A tyrosine on one helix of YfcG, a bacterial disulfide-bond oxidoreductase, offers a binder a broad aromatic ring to lean against. Our 76-residue minibinder starts out in contact with it.

Target: MIQFYTYTTPNGRKISIMLEELGIPYQVNVVNISNGEQFEPDFLKVSPNNKIPAIVDEEANGLAVFESGAILTYLAEKYGQFLPTSGEARYKTLEWLHWQIGGVGPMFGQLGYFTVYAKEKMPQAIARYTSEAERLLAVMDRRLTDNAYLAGEVYSIADMAAYPWVVNAREGAFLGASLGAVLAEKPAVLRWLNDVGARPAVQRGMAVPVV

Starting binder: DRAEAARRASPPGLARAIEALLDSGDLDKGQQAYHRSLLRRLREAIRRMRDSAQRRAAENTIRQVRADLLIFLAYN

Co-folded model of the target and the binder:
């Protein structure tokens, strides 16, 4: 049984999508970050970084894994799906996965913070992170112009990592309206959003958790 | 307070809470755009609740909008 620790934010949705795509049993443990539950001692034993997502694999002697990229990689290797086991295709998947984790997630997250949550408005910071978000979406659009998915012709953990962040950017719910206008000019990204979003497992995974 | 009201609100009540926040004068331009997006999604989800084929997706959207509003209110 996979114990899955998550909330209603994009990083958790990467893992709920993966679990639904794999079709394996899992139990949802809600960590309500609006109430500070990520700092509770029992959760810190599972995720020392005090962030969701995290898993505990009871079949692997209670192995705890935090960091969404590590969780995706672990599950893909355990179940033999969504990450090639060797060769160039494996490293194409890993490079786009790490591109999402090191670029898209943090830069979109900082833009959201300074646009929505920061008490004092900082126009220079907003401009910096807006420019980087636009650059990342342009990189993504060029890649998807010639490829069905981020890592190539095959749907992978790289797509699962990117989708929750990019769909929220399109909808403006997380980053404000500024990236919605940018995405209107990114036809390959919009096509990819439709293709990935049409997958039943993605639809189910984006609905986890029920809170 | 606003957070407690948001936790307890019906979907139409949640829409009124977001409208009140937008009308409050407390939001800057980026925050207004953010909350207008939440309100748009919420209103569409409320409308889609009437269709049994769309009801589960609409319920998920409503839960997401509530959670997003609550995260915002926790920061402010």
């Amino acid at each position: 049984m996979i114990q899955f620790y998550t909330y209603t934010t994009p990083n958790g949705r990467k893992i709920s999508i993966m679990l639904e795509e794999l079709g394996i049993p899992y139990q949802v443990n809600v960590v309500n970050i609006s109430n500070g539950e990520q700092f509770e001692p029992d959760f810190l034993k599972v995720s020392p970084n005090n962030k969701i997502p995290a898993i505990v694999d009871e079949e692997a002697n209670g192995l705890a894994v935090f960091e969404s990229g590590a969780i995706l990689t672990y599950l893909a290797e355990k179940y033999g799906q969504f990450l090639p086991t060797s060769g160039e295709a494996r490293y194409k998947t890993l490079e786009w996965l790490h591109w999402q984790i090191g670029g898209v997630g943090p830069m979109f997250g900082q833009l959201g913070y300074f646009t929505v949550y920061a008490k004092e408005k900082m126009p220079q910071a907003i401009a910096r992170y807006t420019s980087e978000a636009e650059r990342l979406l342009a990189v993504m659009d060029r890649r998807l112009t010639d490829n069905a998915y981020l890592a190539g012709e095959v749907y992978s953990i790289a797509d699962m990592a990117a989708y929750p962040w990019v769909v929220n950017a399109r909808e403006g719910a997380f980053l404000g309206a500024s990236l919605g206008a940018v995405l209107a000019e990114k036809p390959a990204v919009l096509r990819w959003l439709n293709d990935v979003g049409a997958r039943p497992a993605v639809q189910r995974g984006m609905a986890v958790p029920v809170v | 307070d606003r957070a407690e009201a948001a936790r307890r609100a019906s979907p139409p009540g949640l829409a009124r809470a977001i409208e009140a926040l937008l009308d409050s004068g407390d939001l800057d331009k980026g925050q207004q755009a953010y909350h207008r997006s939440l309100l748009r999604r919420l209103r569409e989800a409320i409308r889609r609740m009437r269709d049994s084929a769309q009801r589960r997706a609409a319920e998920n959207t409503i839960r997401q909008v509530r959670a997003d509003l609550l995260i915002f209110l926790a920061y402010n």

That tyrosine is target Y117, met by I71, F72 and Y75 on the binder's fourth helix. The binder's third helix runs past target V116 and E171 to F174. Nothing here is measured in a lab: the structures are computed, and every effect is judged from a model of the interface.

Each candidate adds mutations to the reference, the best design so far. Mutations always belong to the binder, and the residues they contact to the target.

## Candidate 1

We begin with A3R+A74S+N76Q. Neither alanine has a lasting contact, and N76 only grazes target V116 and Y117. The predicted call: much better, so this becomes the reference.

R3 hydrogen-bonds to target N35 and the S34 backbone, S74 rests against target S34, and the Q76 backbone bonds to K119. Binder R7 also reaches N35, and I71 meets target Y7. Polar anchors at the rim probably help, though no single mutation can take the credit.

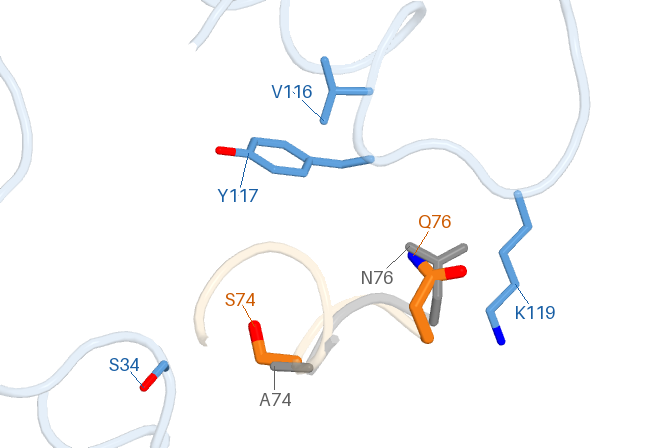
N76Q and A74S near target S34, V116, Y117 and K119, with old side chains gray, new ones orange and target residues blue. Here and below, any dashes link polar atoms that lie close in one sampled model; a bond that most other predictions lack is treated as absent in the text.

## Candidate 2

Next is L38M+I71G+S74H. L38 touches target A173, I71 nestles among target Y7, I33 and Y117, and S74 meets target S34. With these mutations, predicted affinity falls sharply.

M38 loses its contact, G71 only brushes the surface, and binder R7 releases N35. H74 bonds to the target S34 backbone, but that probably cannot repay the lost hydrophobic packing.

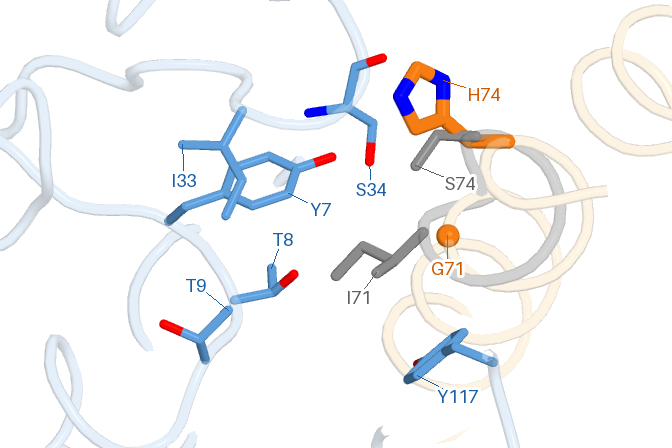
I71G and S74H beside target Y7, I33, S34 and Y117.

## Candidate 3

In S37I+N60I+L70E, S37 starts out hydrogen-bonded to the target E171 backbone, while N60 skims A207 and L70 skims target S34. The variant is predicted to bind better and becomes the reference.

I37 lies against A173 and A177, I60 settles onto A207, and E70 stays marginal. Alanines expose small nonpolar surfaces, and covering them with isoleucine plausibly outweighs the lost hydrogen bond.

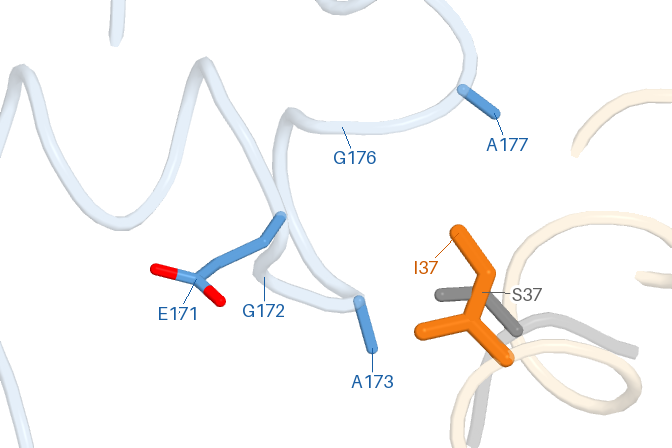
S37I beside target E171, G172, A173 and A177.

## Candidate 4

Y34A+R63H+Q64H alters three contacting residues. Binder Y34 covers target V116, A173 and F174, R63 lies along V210 and V211, and Q64 bonds to R13 and the T8 backbone. The computed call: no real difference, so the reference stays.

A34 retains only V116. H63 bonds to the V211 backbone, while H64 keeps the R13 bond, touches T8 and A207, and bonds to the P209 backbone. These gains, with others nearby, may offset losing the tyrosine ring.

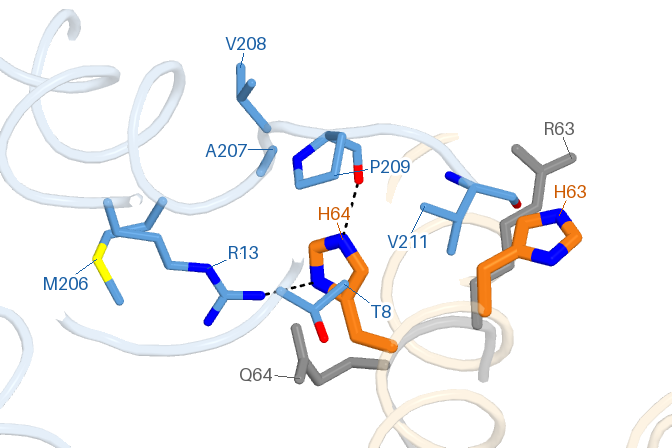
Q64H and R63H near target T8, R13, A207, P209 and V211.

## Candidate 5

Now consider K29R+Q31R+A67G. K29 has no stable partner, Q31 touches target V116 and bonds to its backbone, and A67 sits on T8. Modelled affinity drops steeply.

R29 remains idle and R31 adds a bond to the A118 backbone, but G67 leaves T8. Binder Q64 loses its bonds to T8 and R13, and R3 its bond to N35. Glycine may loosen the fourth helix and unseat its neighbors.

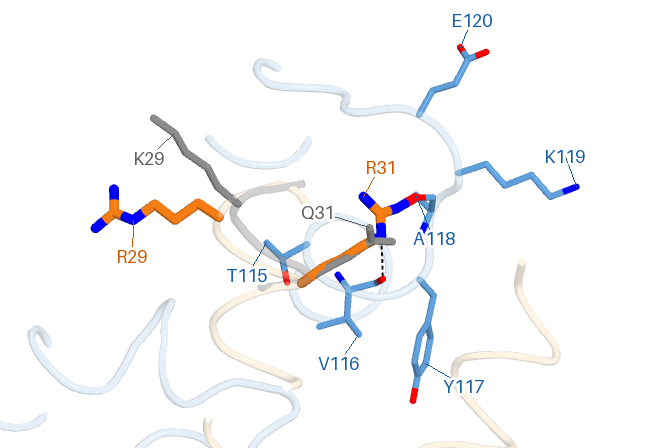
Q31R and K29R near target V116, Y117 and A118.

## Candidate 6

R41H+A67P+Y75K replaces R41, now without a steady partner, A67 on target T8, and Y75 against Y113 and Y117. This variant is expected to bind far worse.

The model cannot place it reliably, so its contacts are unknown. Proline tends to break helices, and lysine is a poor substitute for a ring among tyrosines; either could be responsible.

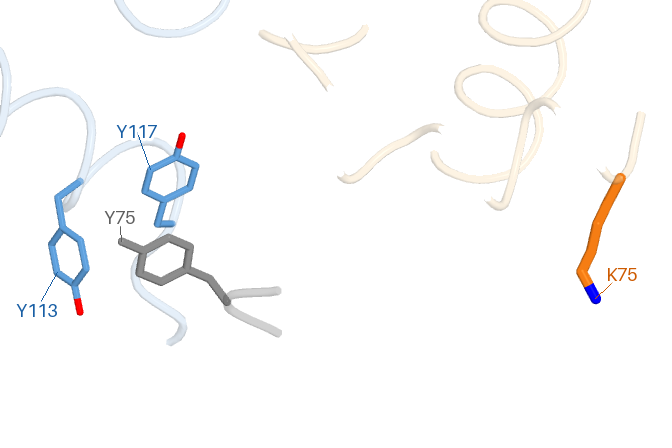
Y75K overlaid on the reference pose, with target Y113 and Y117.

## Candidate 7

In D28S+R41A+E70I, the outgoing D28 touches target K121, R41 is unengaged, and E70 grazes target S34. The predicted call: much worse.

No dependable arrangement emerges, and such sparse contacts do not explain why. Removing two acidic side chains might weaken attraction to K121 or disturb the binder's own helices.

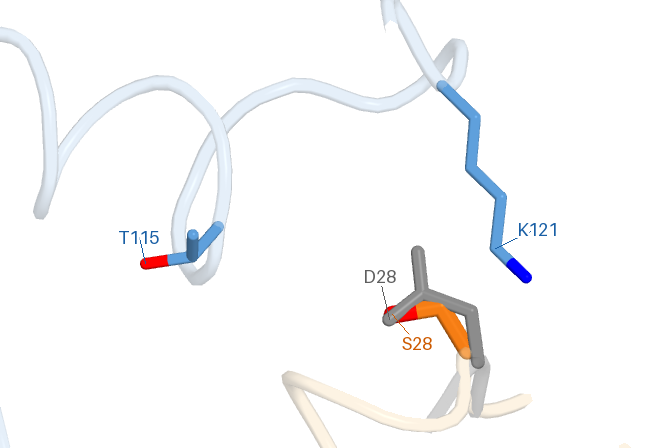
D28S overlaid on the reference pose, with target T115 and K121.

## Candidate 8

I37S+I60N+S74A restores three starting residues. I37 currently covers target A173 and A177, I60 covers A207, and S74 meets target S34. Predicted affinity falls a long way.

The binder's placement becomes uncertain. This supports the value of these earlier mutations as a group, without separating them.

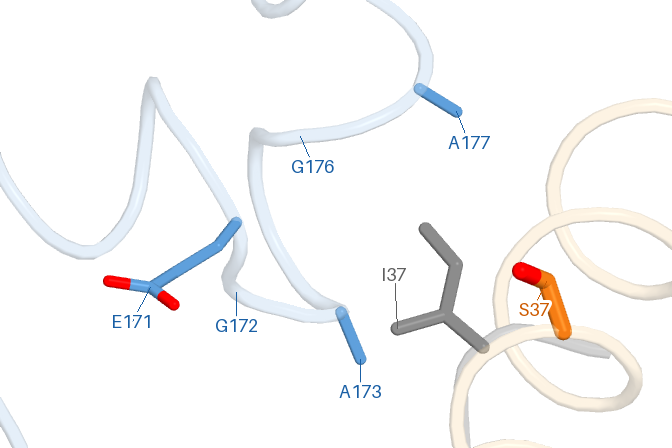
I37S overlaid on the reference pose, with target E171, A173 and A177.

## Candidate 9

Next comes R7Y+E70D+F72Y. Binder R7 and E70 lightly touch target N35 and S34 respectively, and F72 lies against V116 and Y117. The variant is predicted to bind about as well, and the reference is kept.

Y72 preserves both contacts, presumably because the ring survives. D70 gains a hydrogen bond to target S34, while binder Y7 finds no partner and I71 loses target I33. Small gains and losses may cancel.

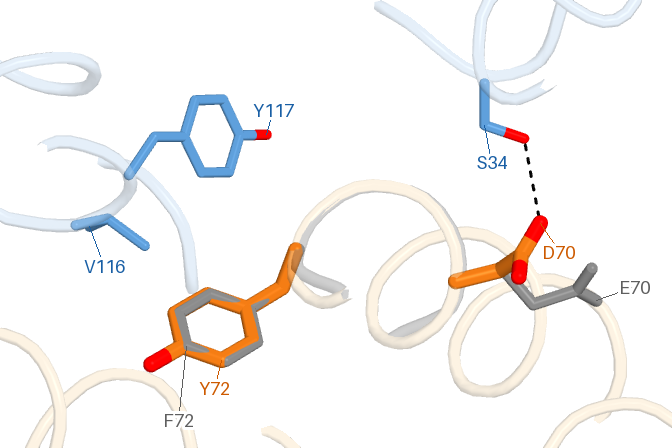
F72Y and E70D with target S34, V116 and Y117.

## Candidate 10

Q31N+I37E+I71F changes Q31 at target V116, I37 over A173 and A177, and I71 among target Y7, I33 and Y117. The computed call: far worse.

No trustworthy complex results. Asparagine may fall short of the V116 backbone, glutamate brings charge to a nonpolar patch near target E171, and phenylalanine may crowd its niche.

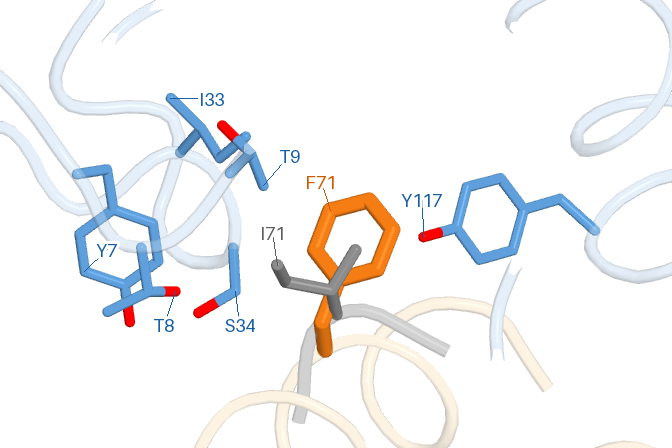
I71F overlaid on the reference pose, with target Y7, I33 and Y117.

## Candidate 11

With Y34L+L38A+A67L, we replace binder Y34 on target V116, A173 and F174, L38 on A173, and A67 on T8. Expected affinity declines sharply.

The model finds no convincing fit. Since candidate 4 tolerates losing the Y34 ring, suspicion falls more on uncovering A173 further or forcing leucine against T8.

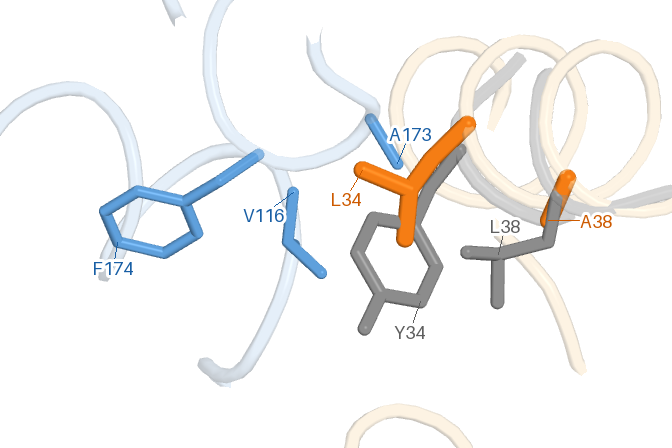
Y34L and L38A overlaid on the reference pose, with target V116, A173 and F174.

## Candidate 12

R7L+A67N+F72K swaps binder R7, which brushes target N35, A67 on T8, and F72 on V116 and Y117. The variant is predicted to bind much worse.

Its position is unresolved. Lysine puts charge where a ring covered nonpolar surface, and asparagine may suit the close approach to T8 poorly.

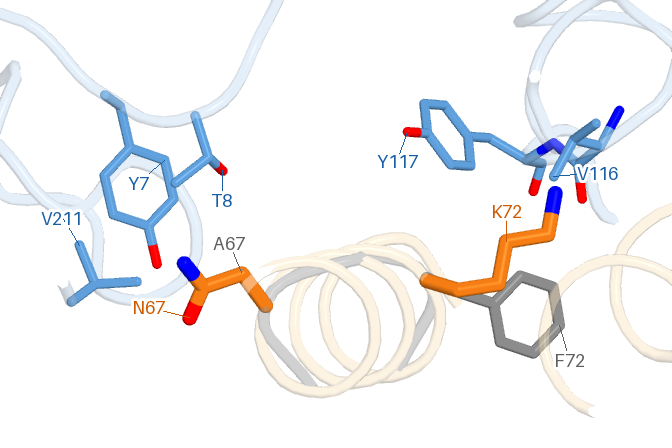
A67N and F72K overlaid on the reference pose, with target T8, V116 and Y117.

## Candidate 13

In Q31K+R63K+I71V, Q31 starts bonded to the target V116 backbone, R63 along V210 and V211, and I71 among target Y7, I33 and Y117. The predicted call: much worse.

There are no reliable contacts to inspect. Valine is just one carbon smaller than isoleucine, so the niche may demand a close fit, though either lysine could also be at fault.

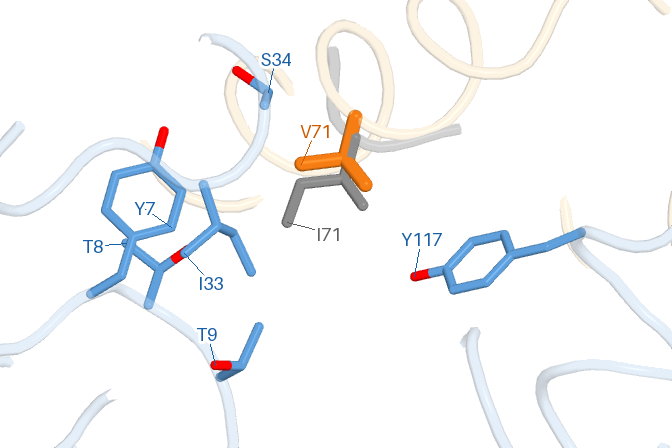
I71V overlaid on the reference pose, with target Y7, I33 and Y117.

## Candidate 14

I37L+R63H+Q64N alters I37 on target A173 and A177, R63 on V210 and V211, and Q64, bonded to T8 and R13. Computed affinity drops substantially.

L37 keeps only A173, H63 only V211, and N64 only R13, although binder A67 gains target Y7. R63H is tolerated in candidate 4, so leucine's different branching or asparagine's shorter reach seems the likelier cause.

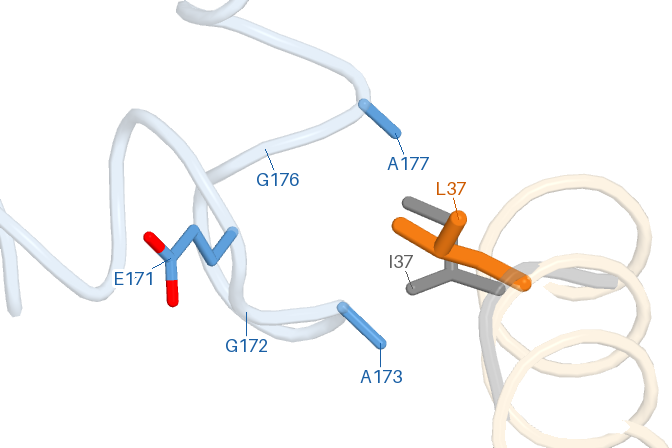
I37L beside target E171, A173, G176 and A177.

## Candidate 15

D28Y+F72K+Y75W replaces D28 at target K121, F72 on V116 and Y117, and Y75 on Y113 and Y117. This variant is expected to bind far worse.

The model settles on no clear placement. F72K recurs from candidate 12, making it a suspect, but tryptophan's bulk or the lost aspartate could also matter.

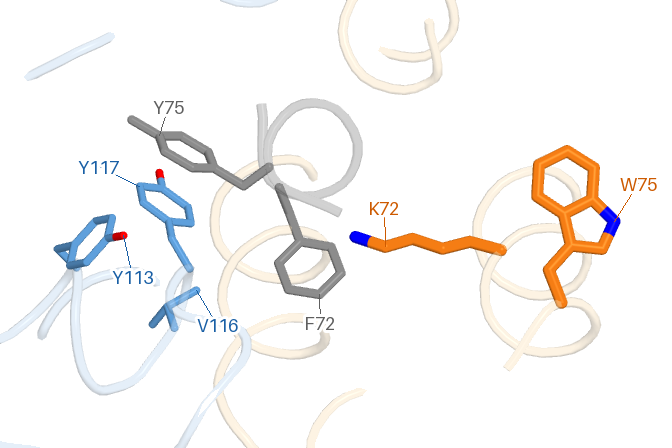
Y75W and F72K overlaid on the reference pose, with target Y113, V116 and Y117.

## Candidate 16

In R7D+R63L+F72V, binder R7 begins at the edge of target N35, R63 along V210 and V211, and F72 on V116 and Y117. The predicted call: far worse.

The complex is too uncertain to read. Valine is nonpolar but small, hinting that position 72 needs a ring's breadth, though the other mutations cloud that inference.

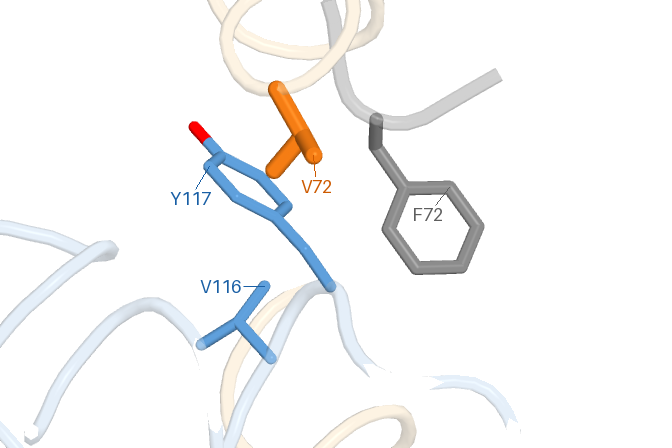
F72V overlaid on the reference pose, with target V116 and Y117.

## What the target wants

The best design is candidate 3, carrying A3R+S37I+N60I+L70E+A74S+N76Q. It is predicted to bind far better than the start, with a confidently modelled interface.

Final binder: DRREAARRASPPGLARAIEALLDSGDLDKGQQAYHRILLRRLREAIRRMRDSAQRRAAEITIRQVRADLEIFLSYQ

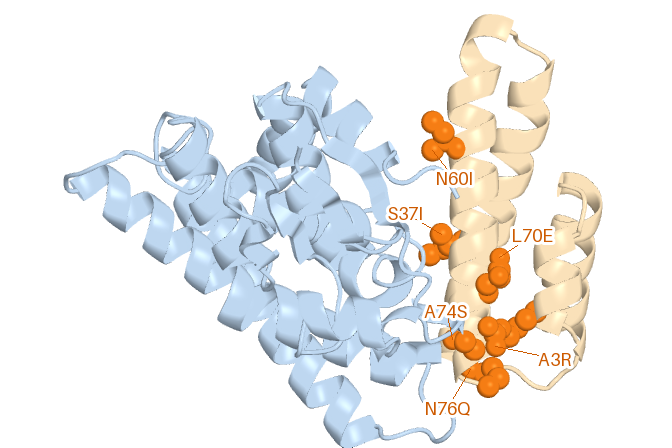
The final complex, with the target pale blue, the binder pale orange and side chains that differ from the start as orange spheres.

Because mutations come in groups, preferences at single positions remain inferences. The predictions favor a hydrophobic core around target V116 and Y117: isoleucine at binder position 71, phenylalanine or tyrosine at 72, and tyrosine at 75. They also favor covering the target's alanines, with binder I37 and L38 at A173 and I60 at A207. The binder's Y34 ring appears more negotiable.

Favored polar contacts come from binder R3 and S74 near target S34 and N35, Q31 at the V116 backbone, the Q76 backbone at K119, and glutamine or perhaps histidine at 64, facing R13. Binder D28 beside target K121 is best retained.

The predictions argue against replacing binder A67, resizing I71, removing the ring at 72 or putting charge on the nonpolar patches. An extra hydrogen bond seems a poor trade for lost packing.